Target, large ribosomal subunit protein eL31 from a Candidatus Lokiarchaeota archaeon: MDERIYTVPLRKVYWTGSKRKRANRAVKEVKQFVDRHMKPDFLLIEQEVNQKIWSRGIEKPPRKLRIRATKNAENLVRVYLAEG

Starting nanobody: QVQLQESGGGLVMTGGSLRLSCAVSGRTDSINVVAWFRQAPGKEREFVSGMYWRKGKTYSADSVKDRFTISRDKTKNTVYLQMNSLKPEDTAVYYCAASVENIGVNWLNLREFDYWGQGTQVTVSS

Structure prediction before any mutation:
Amino acid sequence: MDERIYTVPLRKVYWTGSKRKRANRAVKEVKQFVDRHMKPDFLLIEQEVNQKIWSRGIEKPPRKLRIRATKNAENLVRVYLAEG
Amino acid sequence: QVQLQESGGGLVMTGGSLRLSCAVSGRTDSINVVAWFRQAPGKEREFVSGMYWRKGKTYSADSVKDRFTISRDKTKNTVYLQMNSLKPEDTAVYYCAASVENIGVNWLNLREFDYWGQGTQVTVSS
């Protein structure tokens, strides 16, 4: 079991594209970040992560997001919202 | 352009077995992942088991992984969910879903599944 804490920068979702799609782009960025850093065969992002991204509405995702990601022997990566 | 049709649901006693089928038709070459979800009354739809369409690797939720097995018959474009040692808490409508997404699918996120069947009821009695 491998476990890592990341701070995912999300500021770039504000720089280009429609503001009505910012939360969608933030979700995609978290997925791409985890793919780059952990190379999962199976990706399981817990709902609390998405809830945080959408918590202030579609146009105001957080500028960064702190996550805890675990990877098991089968390359299954599970992503949680990190505490504090 | 993908159609999914579930079958095989029904009433079964605790400890029994049931095999669900998901017939997949249409543009099946575009499919990346097929998965089973379930929704019990008053609860949110949740992931049960899924597989990559082409390479066949599978993942099942921890609550069912030693009792449920997902498989595929490539000759019939059919995905199966073999459910053994059934419990009353397995009672739900079971849905087959497919994703055409090429970049990593979040298997817990219903919105990443593009096509859904109509569901089949599974009822496990005491």
């Amino acid at each position: 079991m491998d476990e890592r804490i990341y701070t995912v920068p999300l500021r770039k979702v504000y720089w280009t594209g429609s503001k009505r799609k910012r939360a969608n782009r933030a979700v995609k960025e978290v997925k791409q970040f985890v793919d780059r850093h952990m190379k999962p065969d199976f990706l399981l992002i817990e709902q609390e992560v998405n809830q945080k991204i959408w918590s202030r509405g579609i146009e105001k995702p957080p500028r960064k997001l702190r996550i805890r990601a675990t990877k098991n022997a089968e390359n299954l990566v599970r992503v949680y919202l990190a505490e504090g | 352009q993908v159609q999914l049709q579930e079958s095989g649901g029904g009433l079964v006693m605790t400890g029994g077995s049931l095999r669900l089928s998901c017939a997949v038709s249409g543009r099946t070459d575009s499919i990346n992942v097929v998965a089973w979800f379930r929704q019990a009354p008053g609860k949110e739809r949740e992931f049960v088991s899924g597989m990559y369409w082409r390479k066949g690797k599978t993942y099942s939720a921890d609550s069912v992984k030693d009792r449920f097995t997902i498989s595929r018959d490539k000759t019939k474009n059919t995905v199966y969910l073999q459910m053994n040692s059934l419990k009353p808490e397995d009672t739900a409508v079971y849905y087959c879903a497919a994703s055409v997404e090429n970049i990593g699918v979040n298997w817990l996120n219903l919105r990443e599944f593009d096509y859904w069947g109509q569901g089949t009821q599974v009822t496990v009695s005491s």

The site centred on the target's F42–I45 strand, flanked by loop residues D41 and E46, with L76 and R78 on another strand and K31, D35 and W54 on helices. The nanobody's CDR2 lay against D41 and F42, while CDR3 ran along the strand and reached K31. Numbering is sequential along each chain, rather than by an antibody scheme.

All structures, and every gain or loss in binding, were computed rather than measured. Each step edited the baseline, the best design up to that point.

## Step 1: E112Q

The nanobody's E112, in CDR3, packed against target K31 and formed a salt bridge with it. With E112Q, predicted affinity fell sharply, and no reliable pose emerged. Glutamine has nearly the shape of glutamate but lacks its charge, so the ion pair was probably what mattered.

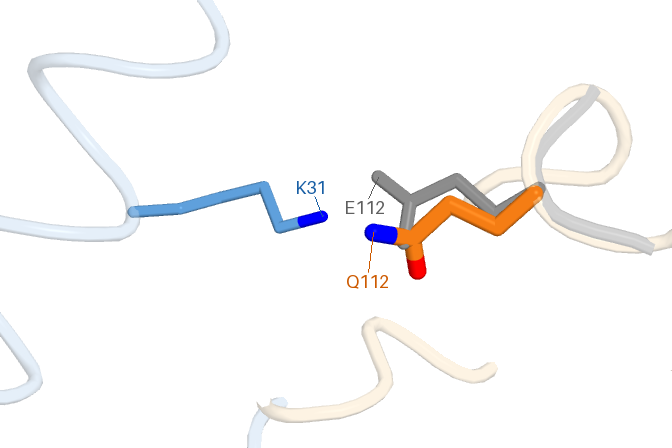
E112Q near target K31, overlaid on the baseline pose, with the old side chain gray, the new one orange and target residues blue. The close-ups each come from a single predicted structure, whose polar contacts are dashed; the discussion ignores those that don't recur across predictions.

## Step 2: R111I

Next door, R111 only grazed target W54. R111I was predicted to bind far worse and could not be placed with confidence. So light a contact hardly explains this, although arginine may have supported the loop's shape or offered the indole a cation.

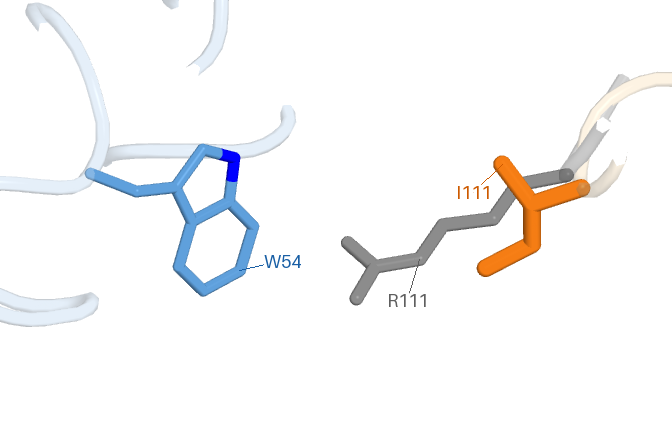
R111I beside target W54.

## Step 3: T58F

T58F altered a CDR2 residue that brushed target F42. The modelled interaction got stronger, and the edit joined the baseline. F58 touched F42 just as lightly, leaving the gain unexplained by contacts; an indirect effect on its neighbours K57 and Y59 is possible.

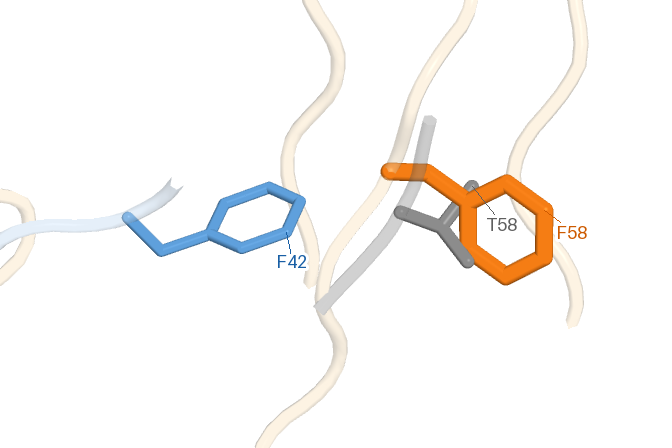
T58F beside target F42.

## Step 4: Y59D/L108Y

In CDR2, Y59 packed on target F42, L44 and L76, while CDR3's L108 rested on L44 and E46. Y59D/L108Y underperformed badly in silico and gave no dependable pose. Putting a short carboxylate against a hydrophobic patch was plausibly costly, but the two edits could not be judged apart.

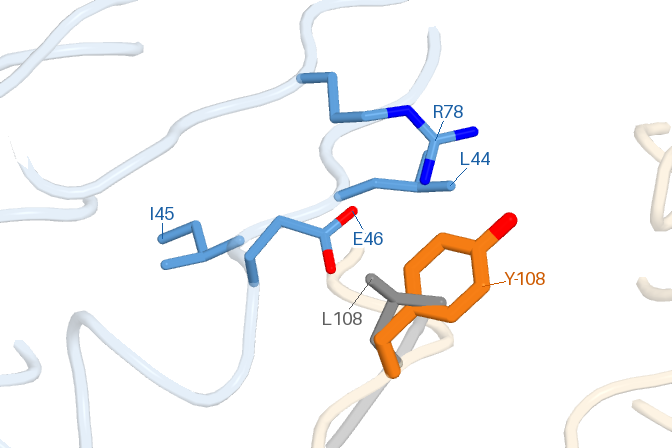
L108Y overlaid on the baseline pose, with target L44, I45, E46 and R78.

## Step 5: G104S/W107Y

This pair lay in CDR3, where G104 hydrogen-bonded through its backbone to target K31, and W107 packed on F42 and paired backbone to backbone with L43. Predicted affinity was essentially unchanged, so neither edit was kept.

Both backbone bonds survived. S104 added a hydrogen bond to D35 and packing on L43, and the nanobody's Y52 now packed on D41, but Y107 lost the F42 contact. Gains and losses may have cancelled.

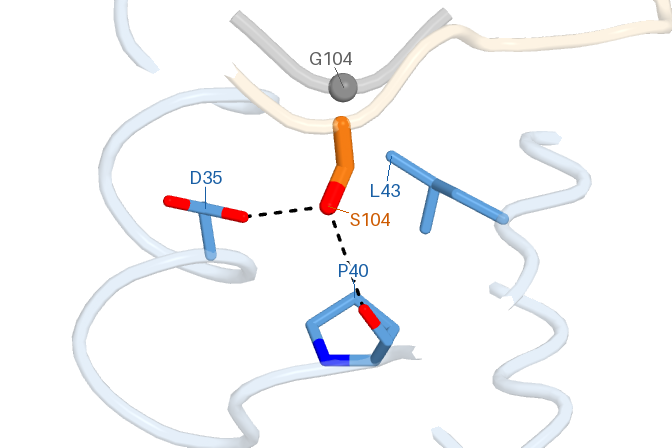
G104S with target D35, P40 and L43.

## Step 6: G104K

G104K put a long, basic side chain on the glycine whose backbone bonded to target K31. It outperformed the baseline in silico and was carried forward.

K104 kept that bond, packed on L43, formed a salt bridge with D35 and hydrogen-bonded to the backbone of P40. Lysine probably suited this spot because its aliphatic stem could lie along the surface while its amine reached an acid and a carbonyl.

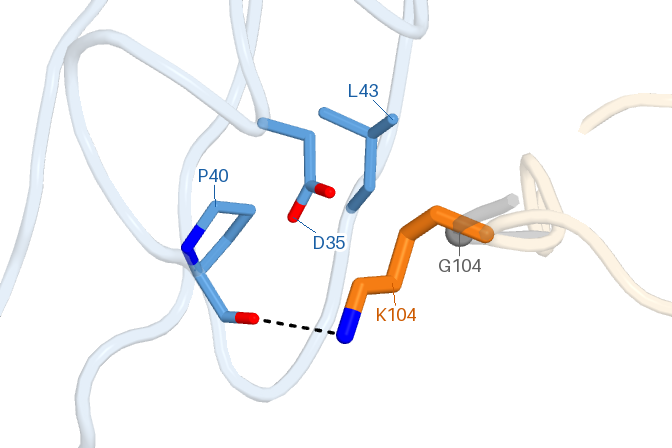
G104K with target D35, P40 and L43.

## Step 7: V33A

V33A trimmed a CDR1 residue with no persistent target contact. The predicted effect was neutral, and valine stayed. A33 made no lasting contact either. Elsewhere, W107 gained packing on target L44, while Y52 lost its bond to the D41 backbone and K104 its packing on L43, apparently with little net consequence.

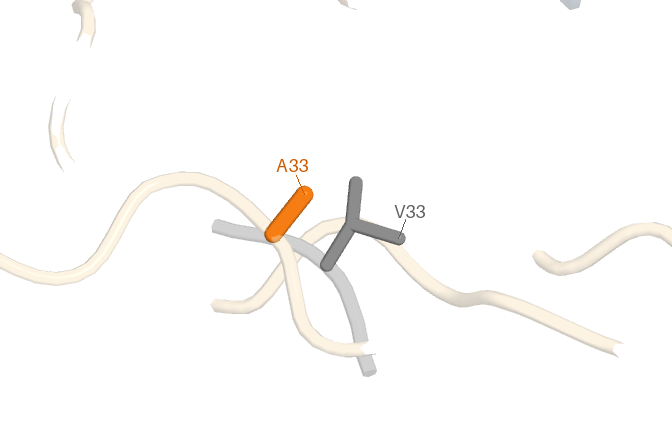
V33A, with no target residue close enough to be drawn.

## Step 8: E112V

E112V placed a small, branched hydrocarbon where glutamate had paired with target K31. The modelled interaction became much weaker, with no trustworthy pose. Neither valine nor glutamine could supply a negative charge, which strengthened the inference that K31 needed an acidic partner.

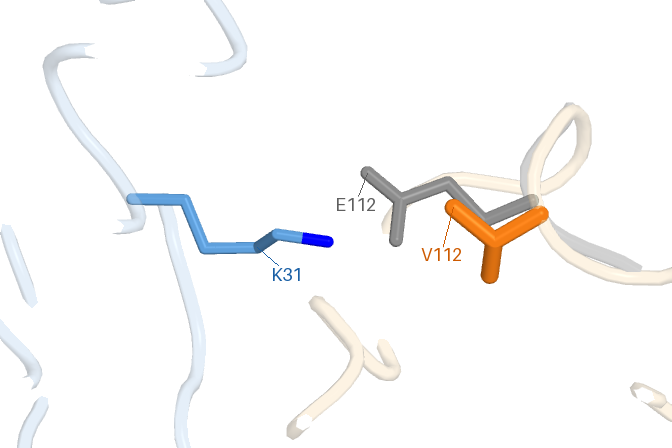
E112V overlaid on the baseline pose, near target K31.

## Step 9: F58Y/L108F

The nanobody's F58 skimmed target F42, and L108 packed on L44 and E46. For F58Y/L108F, the predicted effect was strongly negative.

Y58 still skimmed F42, F108 kept leucine's partners and added R78, and W107 picked up L44. More contact therefore came with poorer predicted binding. The contacts offered no explanation, and either edit could have been responsible.

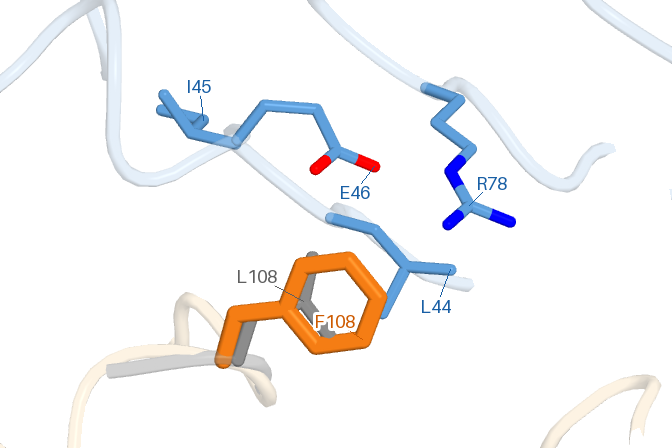
L108F with target L44, I45, E46 and R78.

## Step 10: Y52K/L108Q

Y52, in CDR2, packed on target F42 and hydrogen-bonded to the D41 backbone; L108 covered L44 and E46. Predicted affinity dropped steeply with Y52K/L108Q.

K52 preserved the hydrogen bond but lost F42, Q108 retained only L44, and E112 stopped packing on K31. Replacing a ring and a hydrocarbon with flexible polar chains probably loosened the fit, though each edit's share was unknown.

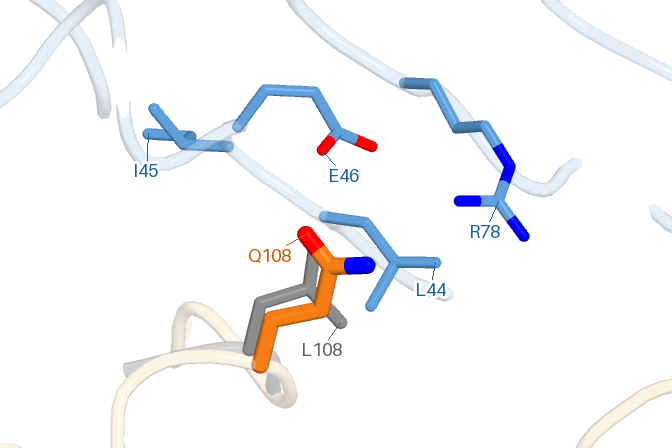
L108Q with target L44, I45, E46 and R78.

## Step 11: N106L

N106L removed the amide from a CDR3 residue that packed on target I45 and hydrogen-bonded to its backbone. The variant fared far worse in silico.

The pose shifted: L106 packed on F42 and made backbone bonds with D41 and L43. The nanobody's Y59 traded L44 for E74, and K104 lost its K31 bond and L43 packing. Asparagine's side chain had probably held CDR3 in register along the strand, which leucine, unable to hydrogen-bond through its side chain, could not do.

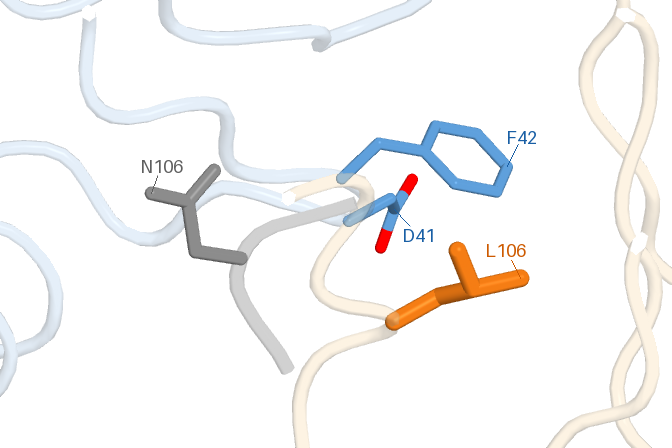
N106L near target D41 and F42, with the old nanobody overlaid on the new pose.

## Step 12: W107T/E112Q

W107 lay on target F42 and shared a backbone bond with L43, while E112 formed the salt bridge to K31. W107T/E112Q was predicted to bind much worse, and its placement was uncertain. E112Q alone had already had that effect on an earlier baseline, so little could be learned about threonine at 107.

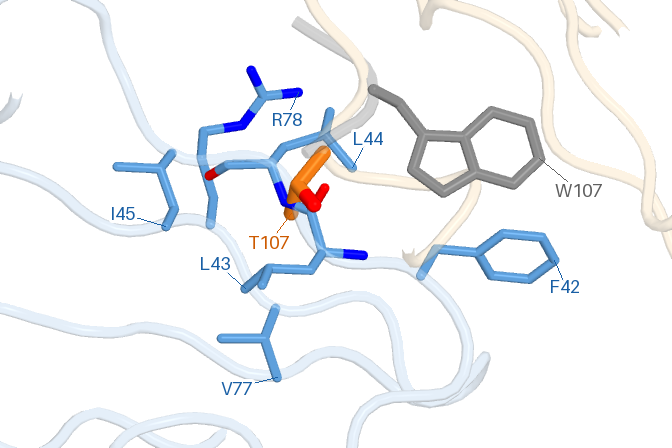
W107T overlaid on the baseline pose, with target F42–I45, V77 and R78.

## Step 13: F58Y/L108V

This step revisited F58, at the fringe of target F42, and L108, on L44 and E46. The modelled interaction weakened greatly.

Y58 remained marginal, and the shorter V108 reached L44 but not E46. That lost packing may have mattered, but F58Y was also present in step 9, so its added hydroxyl remained equally suspect.

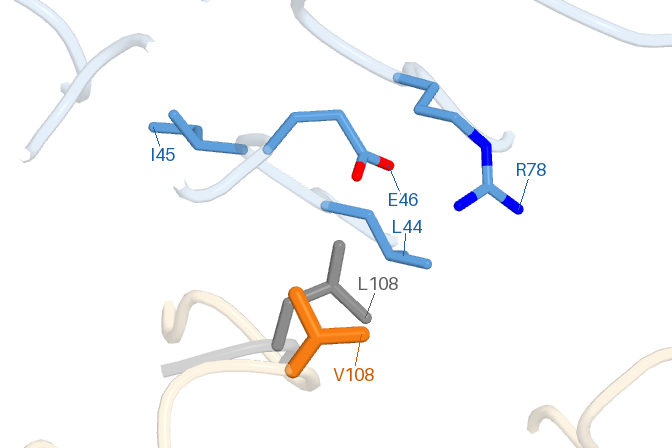
L108V with target L44, I45, E46 and R78.

## Step 14: I103G/N109D

In CDR3, I103 packed on target K28, and N109 lightly touched N50. With I103G/N109D, predicted affinity rose, and both edits entered the baseline.

G103 had no stable contact, D109 stayed at the edge of N50, and K104 lost its packing on L43, so the contacts did not account for the gain. Glycine might have relaxed the loop, or aspartate might have suited a target rich in basic residues; neither was tested alone.

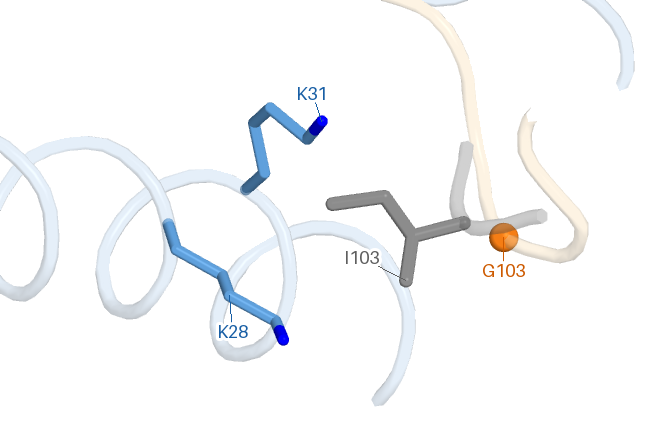
I103G with target K28 and K31.

## Step 15: Y59E

The nanobody's Y59 spanned target F42, L44 and L76 and hydrogen-bonded to R78. Y59E underperformed in silico.

E59 still touched F42 and L76, but lost L44 and R78 and sat close to the like-charged E74. Y52 also lost its D41 bond, K104 its packing on P40, and W107 its packing on F42. An acid probably covered this hydrophobic patch poorly and was repelled at its rim, consistent with the Y59D pair in step 4.

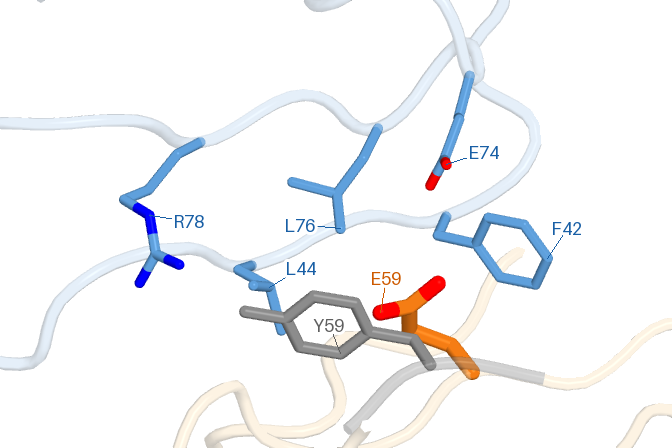
Y59E with target F42, L44, E74, L76 and R78.

## Step 16: L108Y

Here L108Y was made alone, replacing the leucine on target L44 and E46. It was predicted to bind worse.

Y108 kept both contacts and added a backbone hydrogen bond to Q47, so the contacts did not explain the decline. Since every design with a larger, smaller or more polar residue here had also lost ground, leucine may simply have fitted best, although only this step isolated the position.

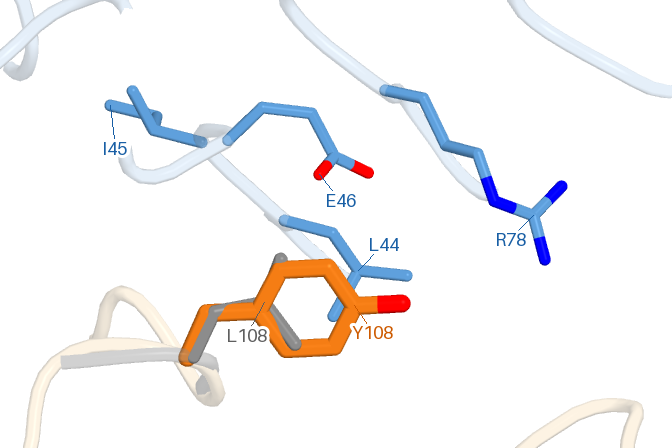
L108Y with target L44, I45, E46 and R78.

## The best design

The best design came from step 14 and carried T58F/I103G/G104K/N109D: QVQLQESGGGLVMTGGSLRLSCAVSGRTDSINVVAWFRQAPGKEREFVSGMYWRKGKFYSADSVKDRFTISRDKTKNTVYLQMNSLKPEDTAVYYCAASVENGKVNWLDLREFDYWGQGTQVTVSS

It was predicted to bind far better than the starting nanobody, with a confidently modelled interface. In that model, K104 kept its backbone bond to target K31 and packed on D35 and P40, though the salt bridge seen in step 6 was not evident. R111 packed on W54.

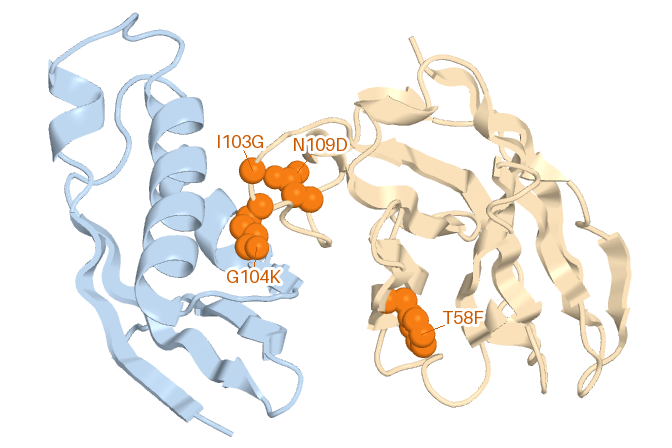
The final complex, with the target pale blue, the nanobody pale orange and side chains that differ from the start as orange spheres.

## What this target wants

The predictions favored an acid at nanobody position 112 facing target K31, asparagine at 106 bonding to the I45 backbone, and arginine at 111 beside W54. Over the hydrophobic surface of F42, L44 and L76, they favored tyrosine at 59 and leucine at 108. Aromatics at 52 and 107 covered F42, though neither was tested alone, and the K57 salt bridge to target D41 was never probed.

Predicted gains came from lysine at 104, reaching toward D35 and P40, and, for less clear reasons, from phenylalanine at 58 and the G103/D109 pair. The predictions argued against neutralizing 112, placing aliphatic residues at 106 or 111, putting an acid at 59, or enlarging 108 to tyrosine, even when the replacement made additional contacts.